# Antibody Fv variants against the phosphocarrier protein NPr

The starting design is an antibody Fv that sits with loops from both chains against a largely helical patch of the phosphocarrier protein NPr, from Pseudomonadota. All structures and outcomes described here come from computation, and none has been measured in the laboratory.

Target sequence: MTPTKQKLKIVNIKGLHARASAKLVEVVESFDAEATVSHDGQSANADSIMGLLMLAASNGSIIEVETRGPDADALGHAIAALVADKFGEGD

Starting design: VH: QVQLQESGPGLVKPSETLSLTCTVSGFSVTVLLWHWVRQAPGKGLEWLGVIIGGEEAIYNTPFTSRLTISVDTSKNQFSLKLSSVTAADTAVYYCARFDDSAIDHWGQGTLVTVSS VL: EIVLTQSPDFQSVTPKEKVTITCRASQSMSNYLHWYQQKPDQSPKLLIKHATTLESGIPSRFSGSGSGTDFTLTINSLEAEDAATYYCQQGKQLPLTFGQGTKLEIK

In silico complex, binder last:
């Protein structure tokens, strides 16, 4: 299984706030894979809403996402799509 | 050594606003997550809310209309205001620090009694 | 909202015995379950984080196990100072929630 690693720009106005973080957790849990999100030298498991909130990734921030496991590629694409879709927020 | 200490009036009249301050020493209030938790006499623990990054606050659902959590970075403090209190708001109030998904530091707690 | 149900609510225990407290979650929490001890008139104290990790300074007679929905706190040789109320807490989603507590008293 090949891990994926990519940098994504936060484009929704509120950034990685509670609702956006919850949607990220839901996406991660729908795949047989794990993800780590990093911002400004801090990292969190993407299945932890409190961990994601502590990253404080605001609009315009660059986050690094690493995926691992059997579905790592599919999860990586799903996370990128979620971020590009502004976490489903109509800004 | 991180220390948290609650301060504020121990008695509040019904319908008034309960106001508490947590003074943080040994660590910056602008980093990590800062919580308020309360415990009614003889009861269990109830999470009230959290302030994130010194600016964003998230409240437990029953309190969204009455609760405000804020930060004063110049004094290294965070505060709680709970409006329109009733006897049901009588409790020991704890401030707390959240790190790595758990609450790793608790204040000593302060009892607030709501009574006429 | 995730509901945590502890069992038992209360237990009268004898020193040196093994004590087991359970916490059951209404939905899966992975390992984002934490245990606290609260002695009379004191603040809660973190014992175990992430279901199984013993916090620094906590005696090795305490241990935690479980994942998902079923979690256990074990005290392997109870001491008199362990008389307290124990709470589980989930850190998986907001709002954060606690179990109703388990009170241990010494016989």
């Amino acid at each position: 299984m090949t891990p994926t690693k990519q940098k994504l720009k936060i484009v929704n106005i509120k950034g990685l706030h509670a609702r956006a973080s919850a949607k990220l957790v839901e996406v991660v849990e729908s795949f047989d894979a794990e993800a780590t999100v990093s911002h400004d030298g801090q990292s969190a498991n993407a299945d932890s809403i409190m961990g994601l909130l502590m990253l404080a990734a605001s609009n315009g921030s660059i986050i690094e996402v690493e995926t691992r496991g059997p579905d790592a590629d599919a999860l990586g694409h799903a996370i990128a799509a979620l971020v590009a879709d502004k976490f489903g927020e109509g800004d | 050594q991180v220390q948290l200490q609650e301060s504020g009036p121990g008695l509040v009249k019904p319908s008034e606003t309960l106001s508490l301050t947590c003074t943080v020493s040994g660590f910056s209030v602008t980093v990590l997550l800062w919580h308020w938790v309360r415990q009614a006499p003889g009861k269990g623990l109830e999470w009230l809310g959290v302030i994130i990054g010194g600016e964003e606050a998230i409240y437990n659902t029953p309190f969204t209309s009455r609760l405000t959590i804020s930060v004063d970075t110049s004094k290294n403090q965070f505060s709680l205001k709970l409006s329109s209190v009733t006897a049901a708001d009588t409790a020991v109030y704890y401030c707390a620090r959240f790190d790595d998904s758990a609450i790793d530091h608790w204040g000593q707690g302060t009892l607030v009694t709501v009574s006429s | 909202e995730i509901v945590l149900t502890q069992s038992p609510d209360f237990q009268s225990v004898t020193p040196k015995e093994k004590v087991t407290i359970t916490c059951r979650a209404s939905q899966s929490m992975s390992n984002y379950l934490h245990w606290y001890q609260q002695k009379p008139d004191q603040s809660p104290k973190l014992l175990i984080k992430h279901a199984t990790t013993l916090e620094s300074g906590i005696p090795s007679r305490f241990s935690g196990s479980g994942s998902g929905t079923d979690f256990t706190l074990t005290i392997n040789s109870l001491e008199a100072e362990d008389a307290a109320t124990y709470y589980c807490q989930q850190g998986k989603q907001l709002p954060l929630t606690f179990g109703q507590g388990t009170k241990l008293e010494i016989k």

Numbering runs sequentially along each chain, without an antibody scheme. Binder residues are marked heavy or light, and all others belong to the target.

Heavy Phe98, light Leu94 and light Leu96 gather around target Met50. Heavy Leu33 rests against Met54, heavy Ile52 against Leu53 and heavy Ile58 against Ala18. The polar contacts come from the light chain. Light Tyr32 hydrogen-bonds to Asp47 and lies against Asp47 and Ser48, while light Lys92 forms a salt bridge with Glu29 and a hydrogen bond to the Asp47 backbone.

Each trial mutates the working design, meaning the best so far, and is compared with it.

## Trials

1. Heavy F98M and light K92E replace the ring on target Met50 and the lysine that engages Glu29 and Asp47. The variant underperforms severely in silico, and neither mutation is kept. It has no reliable pose from which to read contacts. Reversing the charge beside Glu29 is a plausible cause, though this trial cannot separate the mutations.

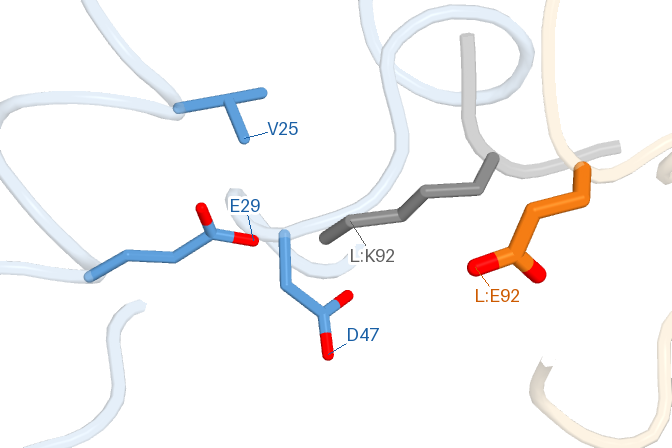
Light K92E is shown near target Val25, Glu29 and Asp47, with the old side chain gray, the new one orange and target residues blue. Throughout, dashed lines are the polar contacts of just the one model drawn; the text follows the consensus of the predictions, so the two can differ.

2. Light K92E alone changes the partner of target Glu29 and the Asp47 backbone. The modelled interface deteriorates sharply, leaving the starting design in place. The pose is again uncertain, so this mutation suffices to produce a loss like that in trial 1. Glutamate probably repels Glu29, and it cannot donate a hydrogen bond as lysine does.

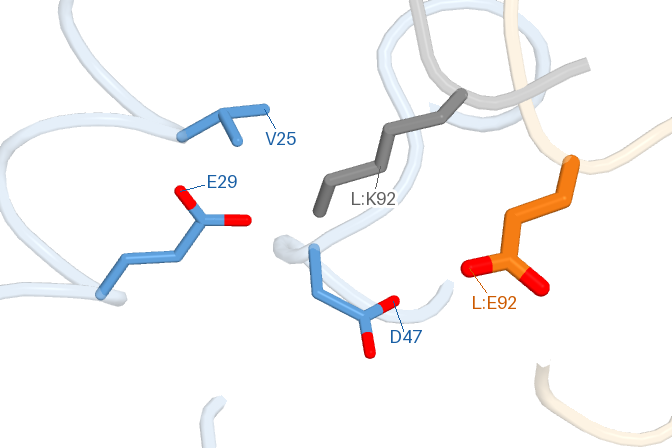
Light K92E is shown with target Val25, Glu29 and Asp47.

3. Light L94Y puts tyrosine in place of a leucine that touches target Met50. It underperforms by a wide margin in silico and is dropped. No dependable pose emerges, so the explanation is tentative: a longer, rigid ring with a polar tip may not fit the space beside Met50.

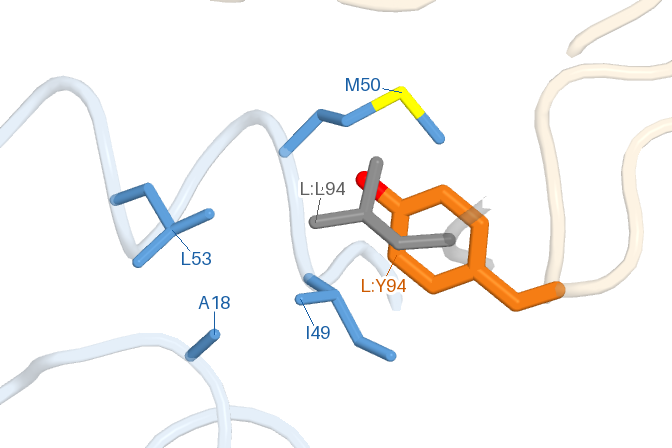
Light L94Y is shown with target Ala18, Ile49, Met50 and Leu53.

4. Heavy G53K adds a long side chain in CDR-H2, where glycine makes no consistent target contact. The modelled interface improves greatly, and this becomes the working design. Heavy Lys53 hydrogen-bonds to the Met54 backbone and lies against Met54 and Ala56, although light Leu94 loses its contact with Met50. Lysine seems suited here because its hydrocarbon stem can cover nonpolar surface while its amine reaches a backbone carbonyl.

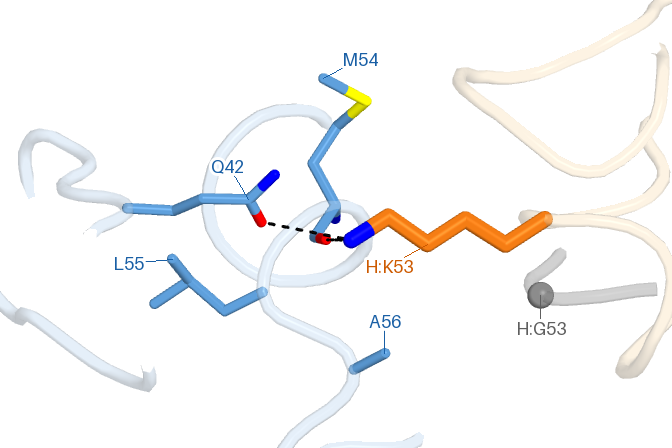
Heavy G53K is shown with target Gln42, Met54, Leu55 and Ala56.

5. Heavy K53A trims the lysine on target Met54 and Ala56, while light Y32R replaces the tyrosine on Asp47 and Ser48. In silico the pair greatly underperforms the working design and is set aside. The variant cannot be placed with confidence. Alanine lacks the reach of lysine and arginine lacks the ring of tyrosine, so either change could contribute.

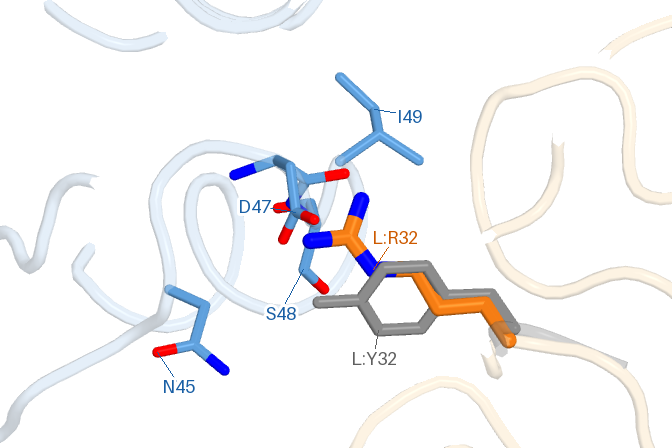
Light Y32R is shown with target Asn45, Asp47, Ser48 and Ile49, with the variant laid onto the earlier design's pose.

6. Light L96V shortens a CDR-L3 leucine that rests on target Met50. The modelled interface holds about level, and leucine stays. Valine only grazes Met50, and heavy Lys53 and heavy Phe98 lose the packing they have against Met54 in the working design. Light Leu94 regains Met50, which may offset those losses.

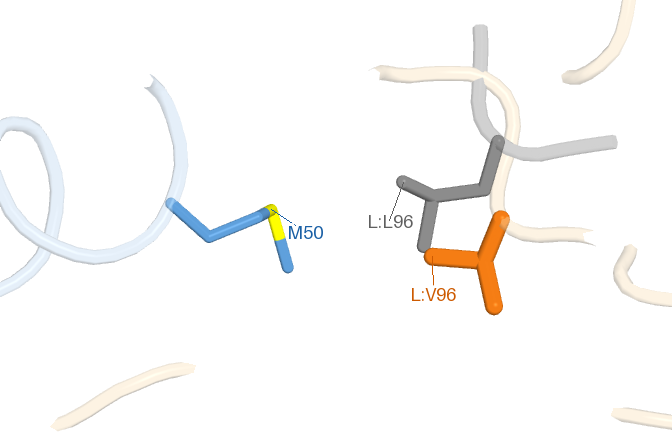
Light L96V is shown beside target Met50.

7. Light K92D substitutes aspartate for the lysine bonded to target Glu29 and the Asp47 backbone. A large deterioration of the modelled interface follows, and lysine is retained. As with glutamate, there is no trustworthy pose. Acids of different length fare alike, which suggests that the trouble lies in turning a positive charge negative near these acidic target residues.

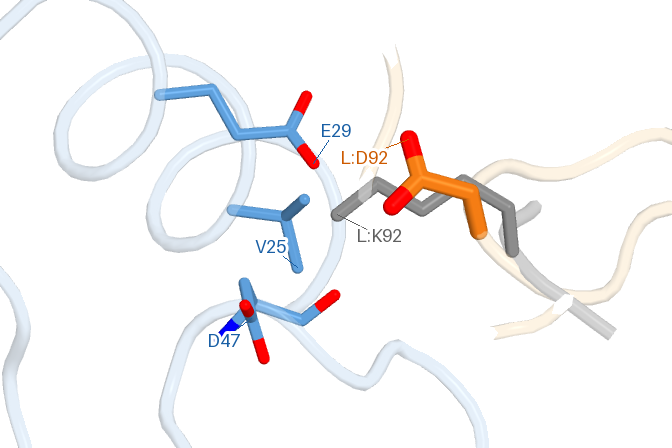
Light K92D is shown with target Val25, Glu29 and Asp47.

8. Heavy F98L exchanges the CDR-H3 ring that touches target Met50 and Met54 for a smaller hydrophobic group. The variant underperforms in silico and is not kept. Leucine still reaches Met50, and light Leu94 returns to it, but heavy positions 33, 53 and 98 all lose their packing against Met54. The mutation appears to loosen that side of the interface without enough in return.

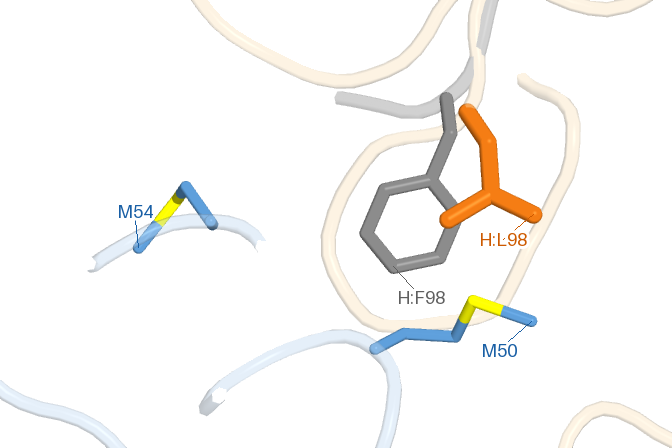
Heavy F98L is shown with target Met50 and Met54.

9. Heavy L32N changes a CDR-H1 leucine lying against target Met54, and heavy S101G changes a CDR-H3 serine with no regular target contact. Together they outperform the working design in silico, and both are carried forward. The asparagine still touches Met54, and the glycine makes no lasting contact. The contacts do not explain the gain, and neither mutation can be credited alone.

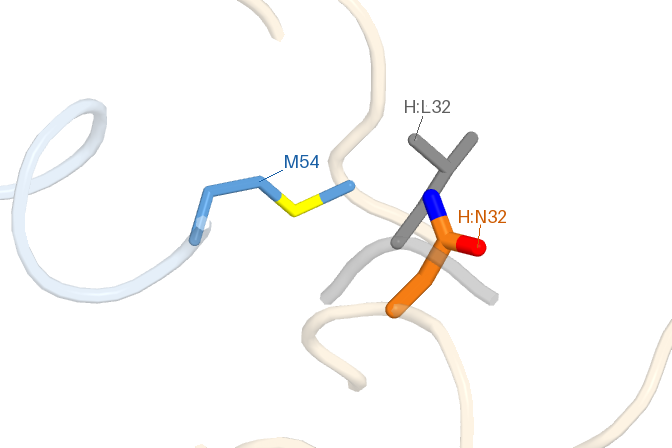
Heavy L32N is shown beside target Met54.

10. Heavy K53A and heavy E56Y alter CDR-H2, where the lysine engages target Met54 and Ala56 and the glutamate hydrogen-bonds to the Ala18 backbone. The modelled interface deteriorates, so both are discarded. Alanine has no stable contact, tyrosine leans on His17 without the backbone bond, and light Lys92 loses a salt bridge that it makes with Asp47 in the working design. The lost polar contacts probably outweigh the new packing, though each mutation's share is unknown.

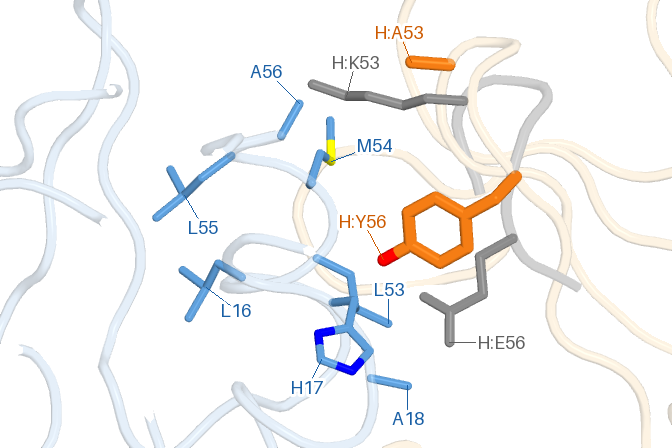
Heavy E56Y and heavy K53A are shown with target Leu16, His17, Ala18, Leu53, Met54, Leu55 and Ala56.

11. Heavy F98D places a short acid where phenylalanine contacts target Met50 and Met54. The modelled interface improves, and the mutation joins the working design. The aspartate merely brushes Met50, and light Leu96 stops packing there, but heavy Asp100 now hydrogen-bonds to Ser48 and the Gly51 backbone. The benefit may therefore be indirect, with CDR-H3 settling so that heavy Asp100 can reach the target. Leucine at heavy position 98 also gives up packing, but brings no such bonds.

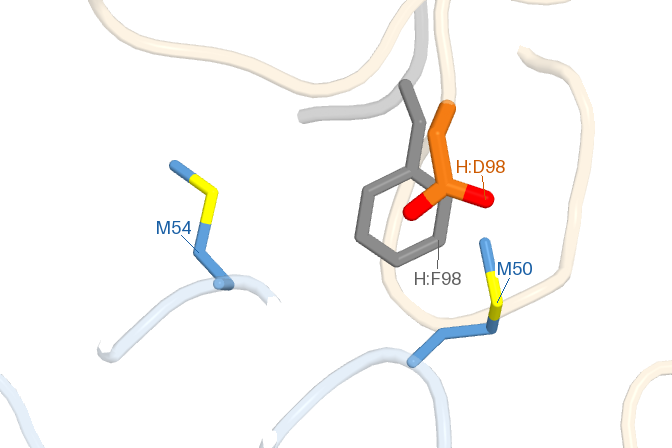
Heavy F98D is shown with target Met50 and Met54.

12. Heavy L33F enlarges a leucine on target Met50 and Met54, and heavy D100L replaces the aspartate bonded to Ser48 and Gly51. This combination underperforms severely in silico and is dropped. Phenylalanine keeps both methionine contacts and adds Leu53, whereas heavy Leu100 only skims Met50 and Gly51. Loss of the aspartate's hydrogen bonds is the likelier cause, although crowding by the ring cannot be excluded.

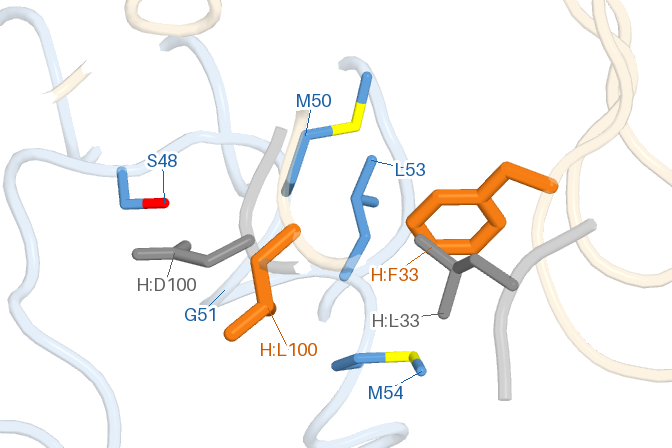
Heavy L33F and heavy D100L are shown with target Ser48, Met50, Gly51, Leu53 and Met54.

13. Light Y32R, now on its own, replaces the CDR-L1 tyrosine that hydrogen-bonds to target Asp47 and covers Asp47 and Ser48. The modelled interface deteriorates, and tyrosine stays. Arginine forms a salt bridge with Asp47 and both touches and hydrogen-bonds to Ser48, while heavy Asp98 gains contact with Met50. Packing against Asp47 is lost, however. A firm ring may serve better here than a flexible charged chain, which is costly to immobilize and to strip of water.

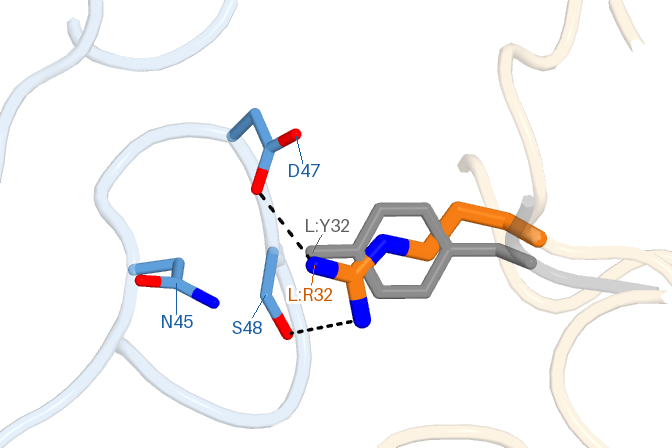
Light Y32R is shown with target Asn45, Asp47 and Ser48.

14. Heavy E56M changes a glutamate now resting on target His17, and light G91A adds a methyl group where glycine scarcely meets Ile49 and Met50. In silico the variant underperforms, leaving the working design unchanged. Both new residues keep the earlier contacts, while heavy Ile58 picks up Leu53 and light Leu96 picks up Met50. These contacts offer no clear reason for the decline.

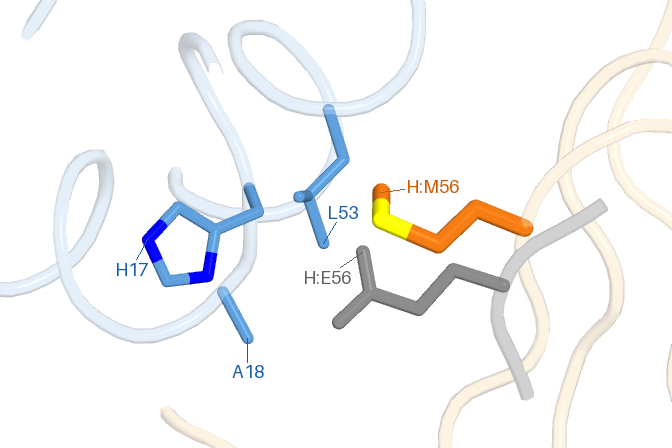
Heavy E56M is shown with target His17, Ala18 and Leu53.

15. Heavy E56D shortens the acid on target His17, and light K92L puts a hydrophobic residue in place of the lysine on Glu29 and Asp47. The modelled interface deteriorates steeply, and neither is kept. Aspartate loses the His17 contact, leucine only grazes Asp47 and Ile49, and heavy Asp100 loses its bond to Gly51. Given trials 2 and 7, removing the lysine probably matters, but the shorter acid may add to the cost.

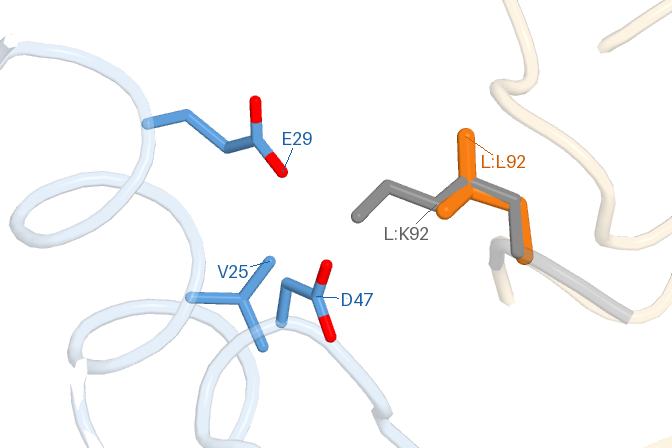
Light K92L is shown with target Val25, Glu29 and Asp47.

16. Heavy H35F swaps a histidine at the fringe of target Met50 for phenylalanine. The variant performs about the same in silico, so histidine remains. The new ring does settle against Met50, but the extra hydrophobic contact appears to bring little net benefit.

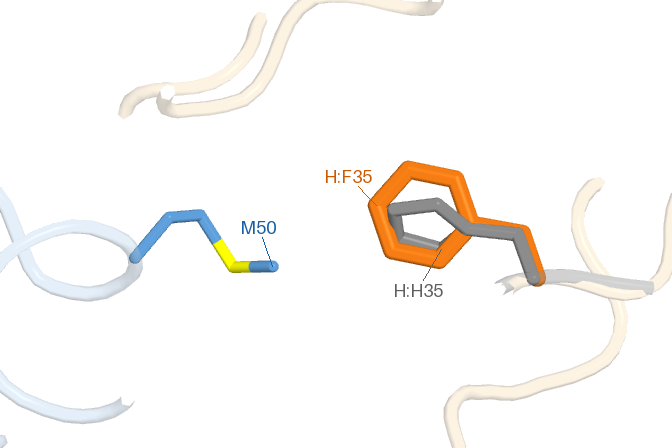
Heavy H35F is shown beside target Met50.

17. Heavy N32K lengthens a residue that now has only a glancing contact with target Met54. The modelled interface is essentially unchanged in quality, and asparagine is retained. Lysine lies more fully against Met54, which suggests that closer packing from this position counts for little.

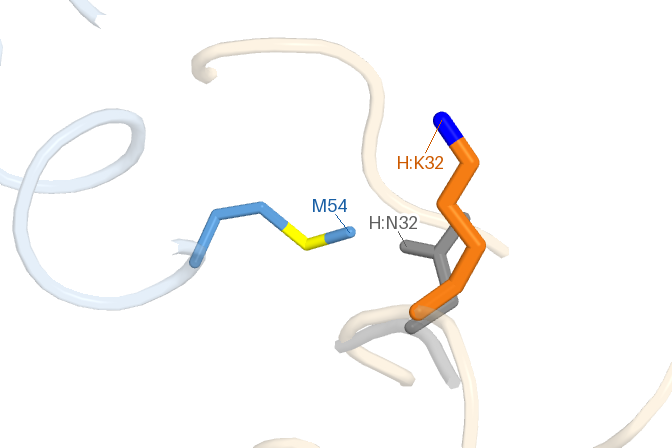
Heavy N32K is shown beside target Met54.

## Final design

The best design overall comes from trial 11 and carries heavy L32N, G53K, F98D and S101G, with the light chain unchanged. It far outperforms the starting design in silico, and its interface is predicted with confidence.

Final sequence: VH: QVQLQESGPGLVKPSETLSLTCTVSGFSVTVNLWHWVRQAPGKGLEWLGVIIKGEEAIYNTPFTSRLTISVDTSKNQFSLKLSSVTAADTAVYYCARDDDGAIDHWGQGTLVTVSS VL: EIVLTQSPDFQSVTPKEKVTITCRASQSMSNYLHWYQQKPDQSPKLLIKHATTLESGIPSRFSGSGSGTDFTLTINSLEAEDAATYYCQQGKQLPLTFGQGTKLEIK

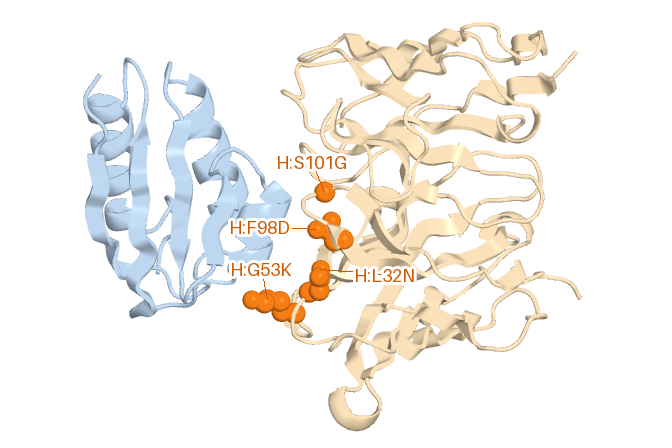
The whole final complex is shown with the target pale blue, the binder pale orange and the side chains that differ from the start as orange spheres.

## What NPr wants from a binder

The predictions favor a hydrophobic center held in place by specific polar contacts. Aliphatic side chains cover the center: heavy Leu33 on target Met50 and Met54, light Leu94 on Met50, heavy Ile52 on Leu53 and heavy Ile58 on Ala18. The isoleucines are untested by mutation.

Around that center, the models prefer lysine at light 92 for Glu29 and the Asp47 backbone, tyrosine at light 32 over Asp47 and Ser48, and lysine at heavy 53 to reach the Met54 backbone. Heavy Asp100 bonds to Ser48 and Gly51 once heavy 98 is also aspartate. Glutamate at heavy 56, beside His17, is a reasonable choice, though its replacements are tested only alongside other mutations.

The predictions argue most strongly against an acid at light 92 or tyrosine at light 94, and also against arginine at light 32 or leucine at heavy 98. Added packing from heavy 32 or heavy 35 makes little difference, so they favor preserving the polar contacts over piling more bulk onto the target's methionines.